The binder covers a face of ThiS, a thiamine biosynthesis protein from Desulfovibrionales, made of strands, neighbouring loops, a helical edge and the glycine-rich tail. Every structure and change in binding here is a prediction, with nothing measured.

Target: MRIEVQCFATLASHTPQGGSMDVVEGTTIEKLIEMLNIDKNEVRLVFVNGKNQADWSFRIHPGDRIGIFPPVGGG

Starting antibody Fv: VH: QVQLQQPGADLVRPGVSVKLSCKASGYDFDTSNMNWVKQRPGQGLEWIGMIDVKKDETRLSQKFKDKATLTVDKSSSTAYMQLSSPTSEDSAVYYCAREDDDEPLMLYWGQGTLVTVSA VL: DIVLTQSPASLTVSLGQRATISCRASKSVLKFDVNFLEWYQQKPGQPPKLLIYRADNLASGIPARFSGSGSRTDFTLTINPVEADDVATYYCQQESEDSITFGGGTKLEIK

The two are predicted to dock like this:
């Protein structure tokens, strides 16, 4: 399934090329962070379609827009 | 439940550093950042900085980087802000403010400490 | 740092009327789909109290007569209807960059 992803500030380099990527069905936010090679201790906020998702066991859906923010800036 | 206890007032001599305390209770002290905010009498709010309690890492606003030092004592669940070389411009109320567990928002505030730098 | 300019500096409204307070940012606070702007209320002798977060979300326990709107650089706090308990100073705040900054405040009075 196809999702949009953008990482910000100190995490910006982890943004997938073109701002999108394919993931398998049932992929969670926690798994996505791992797939992006992000240390989850450096993540403060994850927005799904503009809404904070504090439960990182949340299963991502096709076409979701995921924003990943560090403790610094935006957060 | 969440409480941030600050002393009500502190009288300070010019040039003598002062260390302000903010004692936290009702939550796990390591789980959220502690912010410090300045307000001069009759004036607006200024963010001084924050400390990531878990990592013991600080970020200060540029204005305060040579004025304020933020520390924590995890064993007593207490955050501190030290003002170096106080002048009359440092006479203000100083608030500590804790972020919520789920949202990085200054939701819980201490009552503030009125610092008066005597002339 | 992002400068937040509030207007007006003070306003006086009648009970039951609408109050509108503006906050303009020197730089956009929009990141992806989210505006990182808050509104606070402060009464004399009290710490600030969060009203609105991320431009338009009502904080827990805050009456629905408070609302926020706007995007990027232009934001509005609306109080409708204004009640006597609303006499306070109101501040906007941004957190979109490394430093948090506040607006200069807007004092609301009841005539």
């Amino acid at each position: 399934m196809r999702i949009e992803v953008q990482c910000f500030a100190t995490l910006a380099s982890h943004t997938p090329q073109g701002g999108s990527m394919d993931v398998v069905e049932g992929t969670t936010i926690e798994k996505l962070i791992e797939m992006l090679n992000i240390d989850k201790n450096e993540v403060r906020l994850v927005f799904v379609n503009g809404k904070n998702q504090a439960d990182w066991s949340f299963r991502i859906h096709p076409g979701d827009r995921i924003g990943i923010f560090p403790p610094v800036g935006g957060g | 439940q969440v409480q941030l206890q600050q002393p009500g007032a502190d009288l300070v001599r010019p040039g003598v550093s002062v260390k302000l305390s903010c004692k936290a209770s009702g939550y796990d002290f390591d789980t959220s950042n502690m912010n410090w905010v300045k307000q001069r009498p009759g004036q607006g709010l200024e963010w001084i900085g924050m400390i990531d309690v878990k990592k013991d890492e600080t970020r200060l606003s540029q204005k305060f980087k040579d004025k304020a030092t933020l520390t924590v004592d995890k064993s007593s669940s207490t955050a501190y802000m030290q003002l170096s070389s106080p002048t009359s411009e440092d006479s203000a109320v100083y608030y500590c403010a804790r972020e919520d567990d789920d949202e990085p928002l200054m939701l819980y505030w201490g009552q503030g400490t009125l610092v008066t730098v005597s002339a | 740092d992002i400068v937040l300019t509030q207007s007006p500096a003070s306003l006086t409204v009648s009970l039951g009327q609408r109050a509108t307070i503006s906050c303009r940012a020197s730089k956009s606070v929009l990141k992806f789909d989210v505006n990182f702007l808050e509104w606070y209320q402060q009464k004399p002798g009290q710490p600030p109290k969060l009203l609105i977060y991320r431009a338009d979300n009502l904080a827990s326990g805050i009456p629905a007569r408070f609302s926020g709107s706007g995007s990027r650089t232009d934001f509005t706090l609306t109080i409708n209807p204004v009640e006597a308990d609303d006499v306070a100073t109101y501040y906007c705040q941004q957190e979109s960059e490394d430093s948090i900054t506040f607006g200069g405040g807007t004092k609301l009075e009841i005539k």

Numbering is sequential along each chain. Binder residues carry VH or VL, and unmarked residues are the target's. The starting design is the first lead.

## Variant 1

Q: VH D100 (CDR-H3) grazes R44, VL F36 (CDR-L1) packs against F47 and F69, and VL R54 (CDR-L2) rests on F47. Could VH D100->E / VL F36->I / VL R54->L boost predicted affinity?

A: No, predicted binding falls sharply, and no reliable complex emerges. Shortening two side chains around F47 may leave this aromatic patch poorly covered.

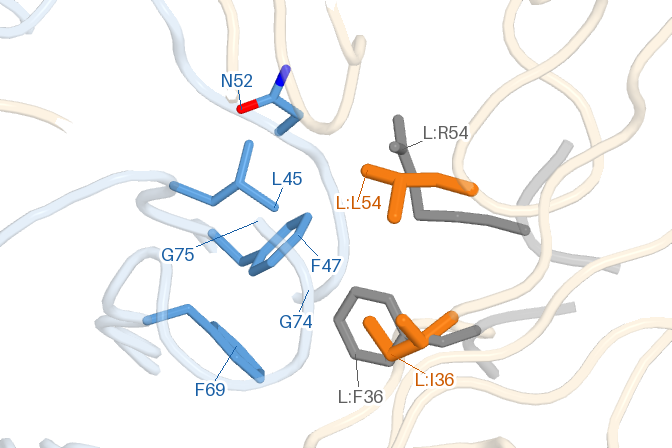
VL F36->I / VL R54->L near F47 and F69, with old side chains gray, new ones orange and target residues blue. In every panel, a dashed line is a polar contact in that particular model; the text counts only contacts that most of the models share.

## Variant 2

Q: VH P104 (CDR-H3) lies against R44, L45 and G75, while VL E95 and VL E97 (CDR-L3) brush the tail. Would VH P104->L / VL E95->Y / VL E97->D disrupt modelled binding?

A: No, it enhances predicted binding and becomes the current lead. VH L104 keeps R44 and L45 and adds a backbone hydrogen bond with G75. VL Y95 meets V72 and G73, while VL D97 makes no lasting contact. Replacing proline frees a backbone NH, which may help, as may removing an acid near the tail.

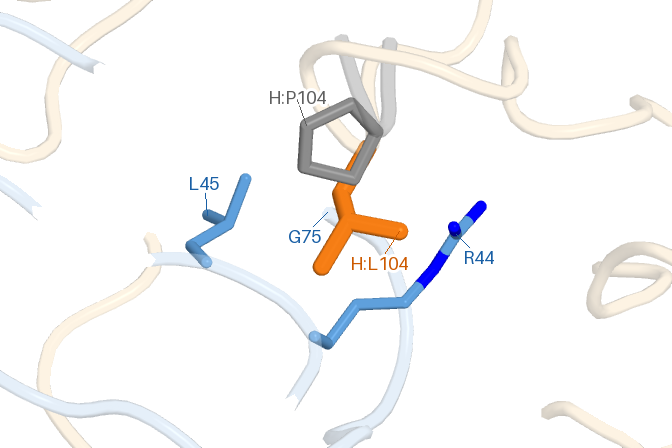
VH P104->L beside R44, L45 and G75.

## Variant 3

Q: VH L105 (CDR-H3) skims G75, and VL K31 (CDR-L1) lies across F8 and F69. Might you tell me whether VH L105->D / VL K31->R makes a weaker predicted binder?

A: Yes, much weaker in the model, with no dependable pose. Aspartate may be costly where leucine sat, or arginine may fit the two rings poorly.

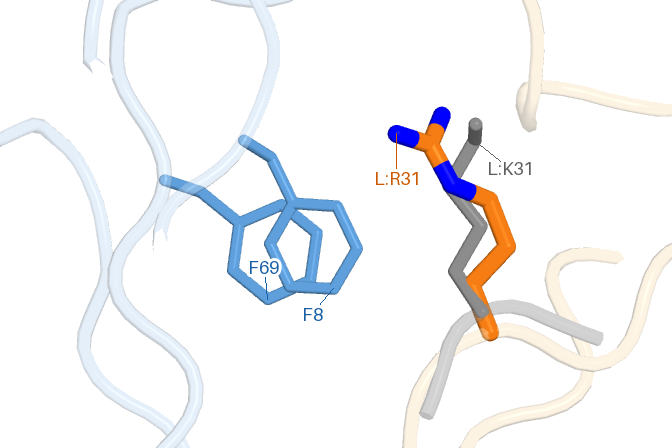
VL K31->R beside F8 and F69.

## Variant 4

Q: VH E99 (CDR-H3) initially formed a salt bridge with R44 but has no stable contact in the current lead. VL R54 rests on F47. Claim: VH E99->R / VL R54->Y is a better predicted binder. Agree or disagree?

A: Disagree; it is predicted to bind far worse, and its placement is uncertain. A positive charge near R44 could repel it, and tyrosine may not reproduce arginine's fit on F47.

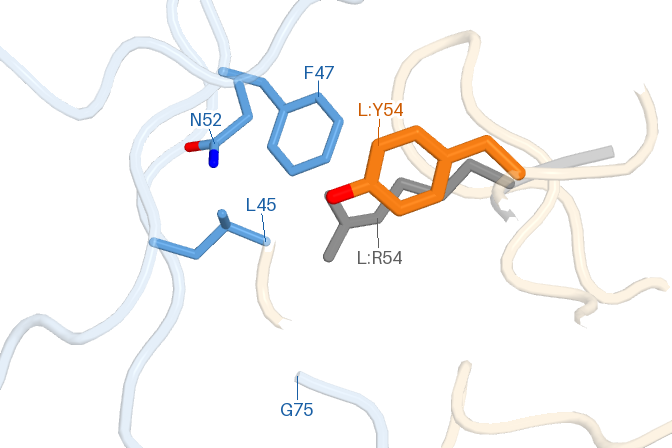
VL R54->Y near L45, F47 and N52.

## Variant 5

Q: VH N33 (CDR-H1) grazes V72, VH E57 (CDR-H2) has no regular partner, and VL Y95 packs against V72 and G73. With VH N33->Y / VH E57->D / VL Y95->G, is modelled binding tightened or loosened?

A: Seemingly neither, so the current lead stays. VH Y33 reaches R44 and P71, and VH E99 regains its salt bridge, while VH D57 and VL G95 hold no contacts. Gains and losses may cancel.

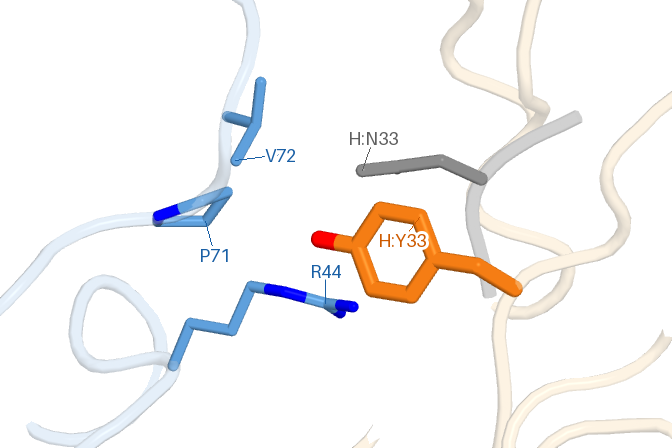
VH N33->Y beside R44, P71 and V72.

## Variant 6

Q: VH N33 and VL Y95 both sit by V72, the tyrosine more snugly. Could VH N33->M / VL Y95->H boost predicted affinity?

A: No, it likely reduces binding in the model. VH M33 only grazes V72, and VL H95 loses the tyrosine's packing. This time, perhaps, nothing compensates.

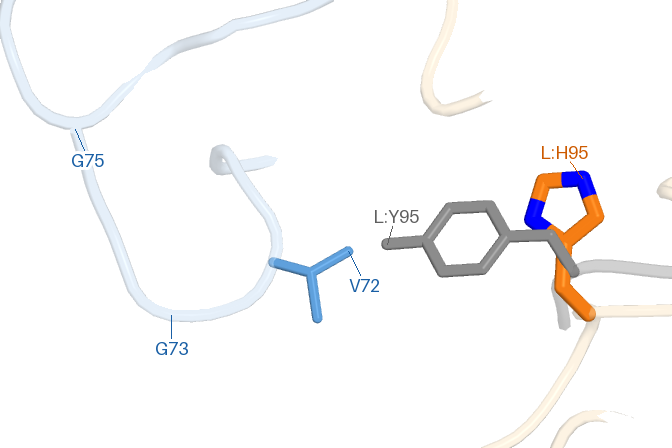
VL Y95->H near V72, G73 and G75.

## Variant 7

Q: VH N35 (CDR-H1) and VH D100 make no persistent contact, whereas VL Y95 covers V72 and G73. Would VH N35->Q / VH D100->V / VL Y95->W disrupt modelled binding?

A: Yes, predicted binding weakens. VL W95 packs against L45 and V72, the new VH residues find no partner, and VH E103 stops packing on N52. Any of the substitutions might displace CDR-H3.

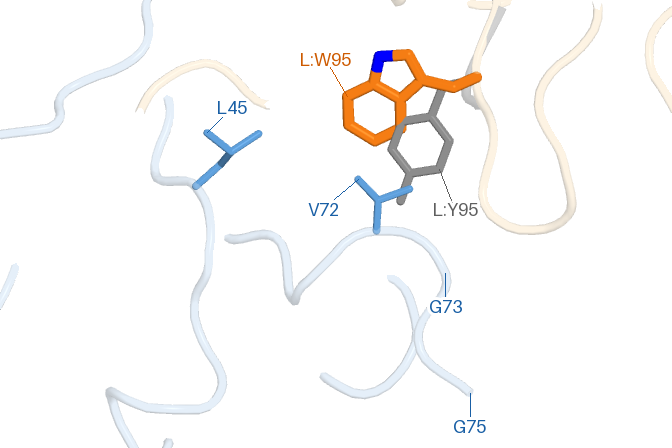
VL Y95->W among L45, V72, G73 and G75.

## Variant 8

Q: VL F32 (CDR-L1) spreads over Q6, F8, R65, I66 and G67, and VL Y95 sits by the tail. Does VL F32->S / VL Y95->H make a weaker predicted binder?

A: Yes, far weaker by prediction, without a credible complex. VL H95 still allowed a pose in variant 6, so suspicion falls on serine, which cannot cover the strands as a ring does.

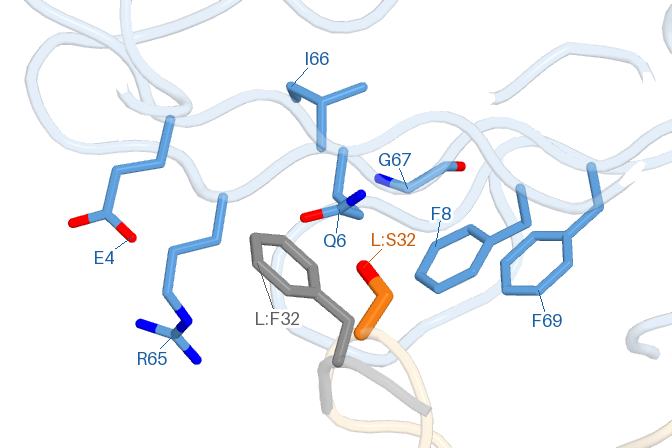
VL F32->S near Q6, F8, R65, I66 and G67.

## Variant 9

Q: VH D52 (CDR-H2) brushes P71, VL F32 covers the strands, and VL F36 meets F47 and F69. Claim: VH D52->S / VL F32->P / VL F36->W improves predicted binding. Agree or disagree?

A: Disagree; modelled binding is much worse, with no settled arrangement. Proline removes a ring and constrains the loop, while tryptophan may crowd the aromatic patch.

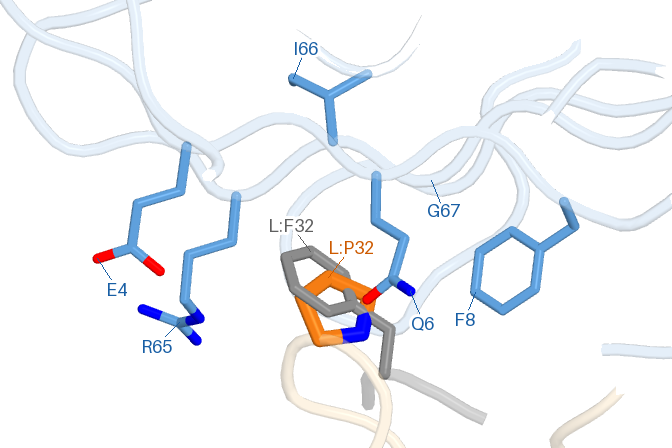
VL F32->P near Q6, F8 and R65.

## Variant 10

Q: VH N33 skims V72. VH L104 packs against R44 and L45, with a backbone hydrogen bond to G75. With VH N33->Y / VH L104->E, is modelled binding tightened or loosened?

A: Neither, by the look of it. VH Y33 again reaches R44 and P71, and the VH E99 salt bridge returns. VH E104 keeps leucine's contacts and adds G73, suggesting this position tolerates varied chemistry.

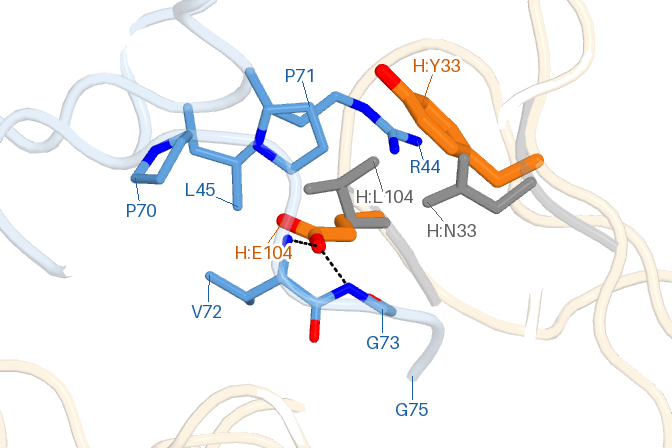
VH L104->E / VH N33->Y around R44, L45, P71 and G75.

## Variant 11

Q: VH D52 grazes P71, VH E99 has no firm partner, and VL D33 (CDR-L1) forms a salt bridge with R65. Could VH D52->N / VH E99->F / VL D33->E boost predicted affinity?

A: No, computed binding drops steeply, and no trustworthy pose remains. Two acids vanish and a third lengthens, possibly spoiling the match to the target's arginines.

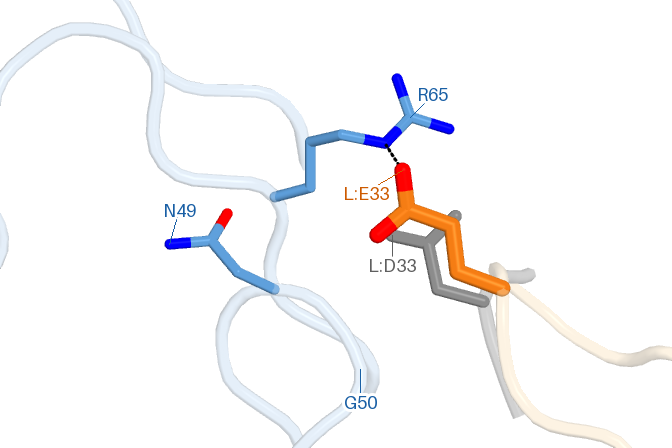
VL D33->E near N49, G50 and R65.

## Variant 12

Q: VH K54 (CDR-H2) makes no consistent contact, and VH L104 touches R44, L45 and G75. Would VH K54->R / VH L104->A disrupt modelled binding?

A: No, predicted binding improves, making this the current lead. VH R54 packs against N41 and hydrogen-bonds to its backbone. VH A104 keeps R44 and L45 but loses the G75 bond, and VH E99 pairs with R44 again. The smaller residue may let CDR-H3 settle better.

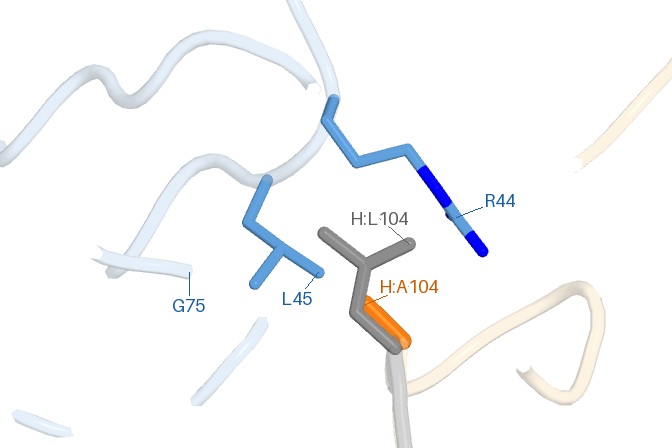
VH L104->A beside R44, L45 and G75.

## Variant 13

Q: VH N33 brushes P71 and V72, VL K31 lies across F8 and F69, and VL Y95 now makes a backbone hydrogen bond with G74. Might VH N33->G / VL K31->L / VL Y95->T make a weaker predicted binder?

A: Not weaker; stronger in the model, and it becomes the current lead. VL L31 holds both rings and adds G74, VL T95 skims G73 and G74, and VH G33 makes no lasting contact. Leucine plausibly suits the nonpolar rings better than lysine, though its share is not isolated.

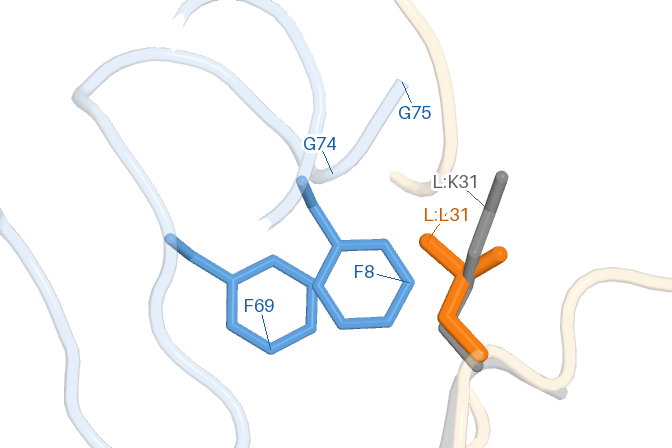
VL K31->L beside F8, F69 and G74.

## Variant 14

Q: VH D101 (CDR-H3) hydrogen-bonds to R44 through its backbone, and VL R54 rests on F47. Claim: VH D101->E / VL R54->F is a better predicted binder. Agree or disagree?

A: Disagree; it is predicted to bind worse. Both contacts survive, although VL D33 no longer packs against R65. The contacts do not clearly explain the decline.

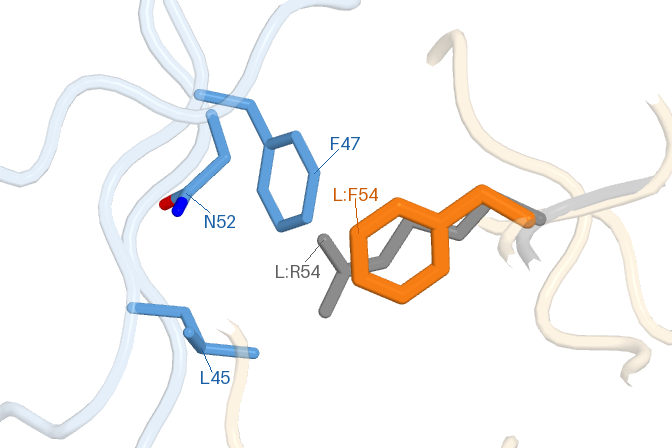
VL R54->F near L45, F47 and N52.

## Variant 15

Q: VH K55 (CDR-H2) forms a salt bridge with E42. VH D102 (CDR-H3) touches A54 and bonds to N52 through its backbone. With VH K55->T / VH D102->N, is modelled binding tightened or loosened?

A: Seemingly neither, and the current lead stands. The salt bridge and A54 contact disappear, while VH N102 keeps the backbone bond. The lost contacts may contribute little.

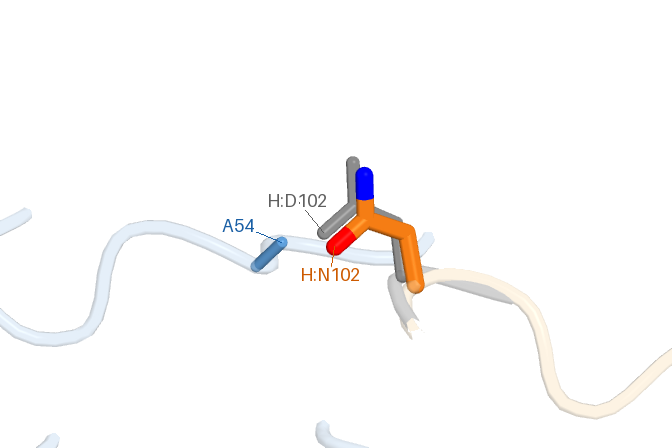
VH D102->N near A54.

## Variant 16

Q: VH R54 hydrogen-bonds to N41, and VL D97 brushes V72 through G75. Could VH R54->K / VL D97->E boost predicted affinity?

A: No, predicted binding stays about level, so neither substitution is kept. VH K54 only grazes N41, VL E97 skims G73 and G74, and VL F36 gains G74. The N41 bonds appear dispensable, hinting that alanine mattered more in variant 12.

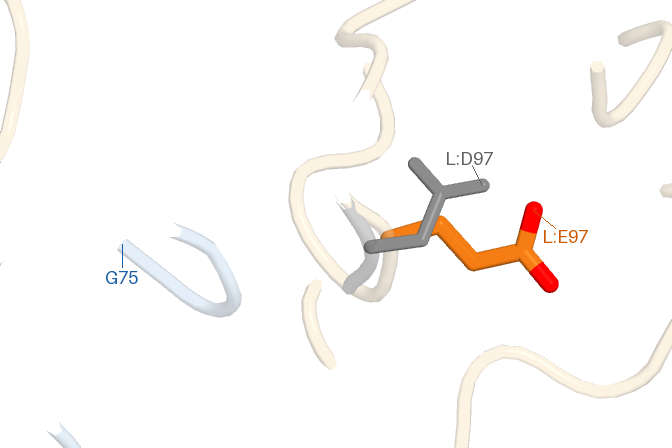
VL D97->E near G75.

## What the target wants

The best design is variant 13, predicted to bind far better than the start, with a confidently modelled interface. It carries VH N33->G / VH K54->R / VH P104->A / VL K31->L / VL E95->T / VL E97->D.

Final sequence: VH: QVQLQQPGADLVRPGVSVKLSCKASGYDFDTSGMNWVKQRPGQGLEWIGMIDVRKDETRLSQKFKDKATLTVDKSSSTAYMQLSSPTSEDSAVYYCAREDDDEALMLYWGQGTLVTVSA VL: DIVLTQSPASLTVSLGQRATISCRASKSVLLFDVNFLEWYQQKPGQPPKLLIYRADNLASGIPARFSGSGSRTDFTLTINPVEADDVATYYCQQTSDDSITFGGGTKLEIK

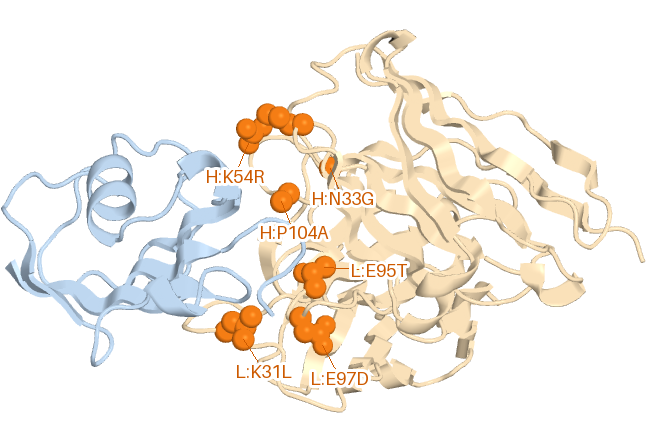
The final complex, with the target pale blue, the binder pale orange and side chains differing from the start as orange spheres.

Because substitutions come in groups, preferences at single positions are inferences. The predictions favor nonpolar cover for F8, F47 and F69, using leucine at VL 31 and phenylalanines at VL 32 and VL 36, with arginine at VL 54 against F47. They also favor acids at VL 33 and VH 99, facing R65 and R44.

In the preferred model, CDR-H3 hydrogen-bonds to R44 and N52, alanine at VH 104 fits against R44 and L45, and VL S96 pairs with the tail's backbone beside a modest threonine at VL 95. Contacts with N41 and E42 seem optional. The predictions argue against replacing the CDR-L1 phenylalanines, VL R54 or VH E99, and against histidine or tryptophan at VL 95.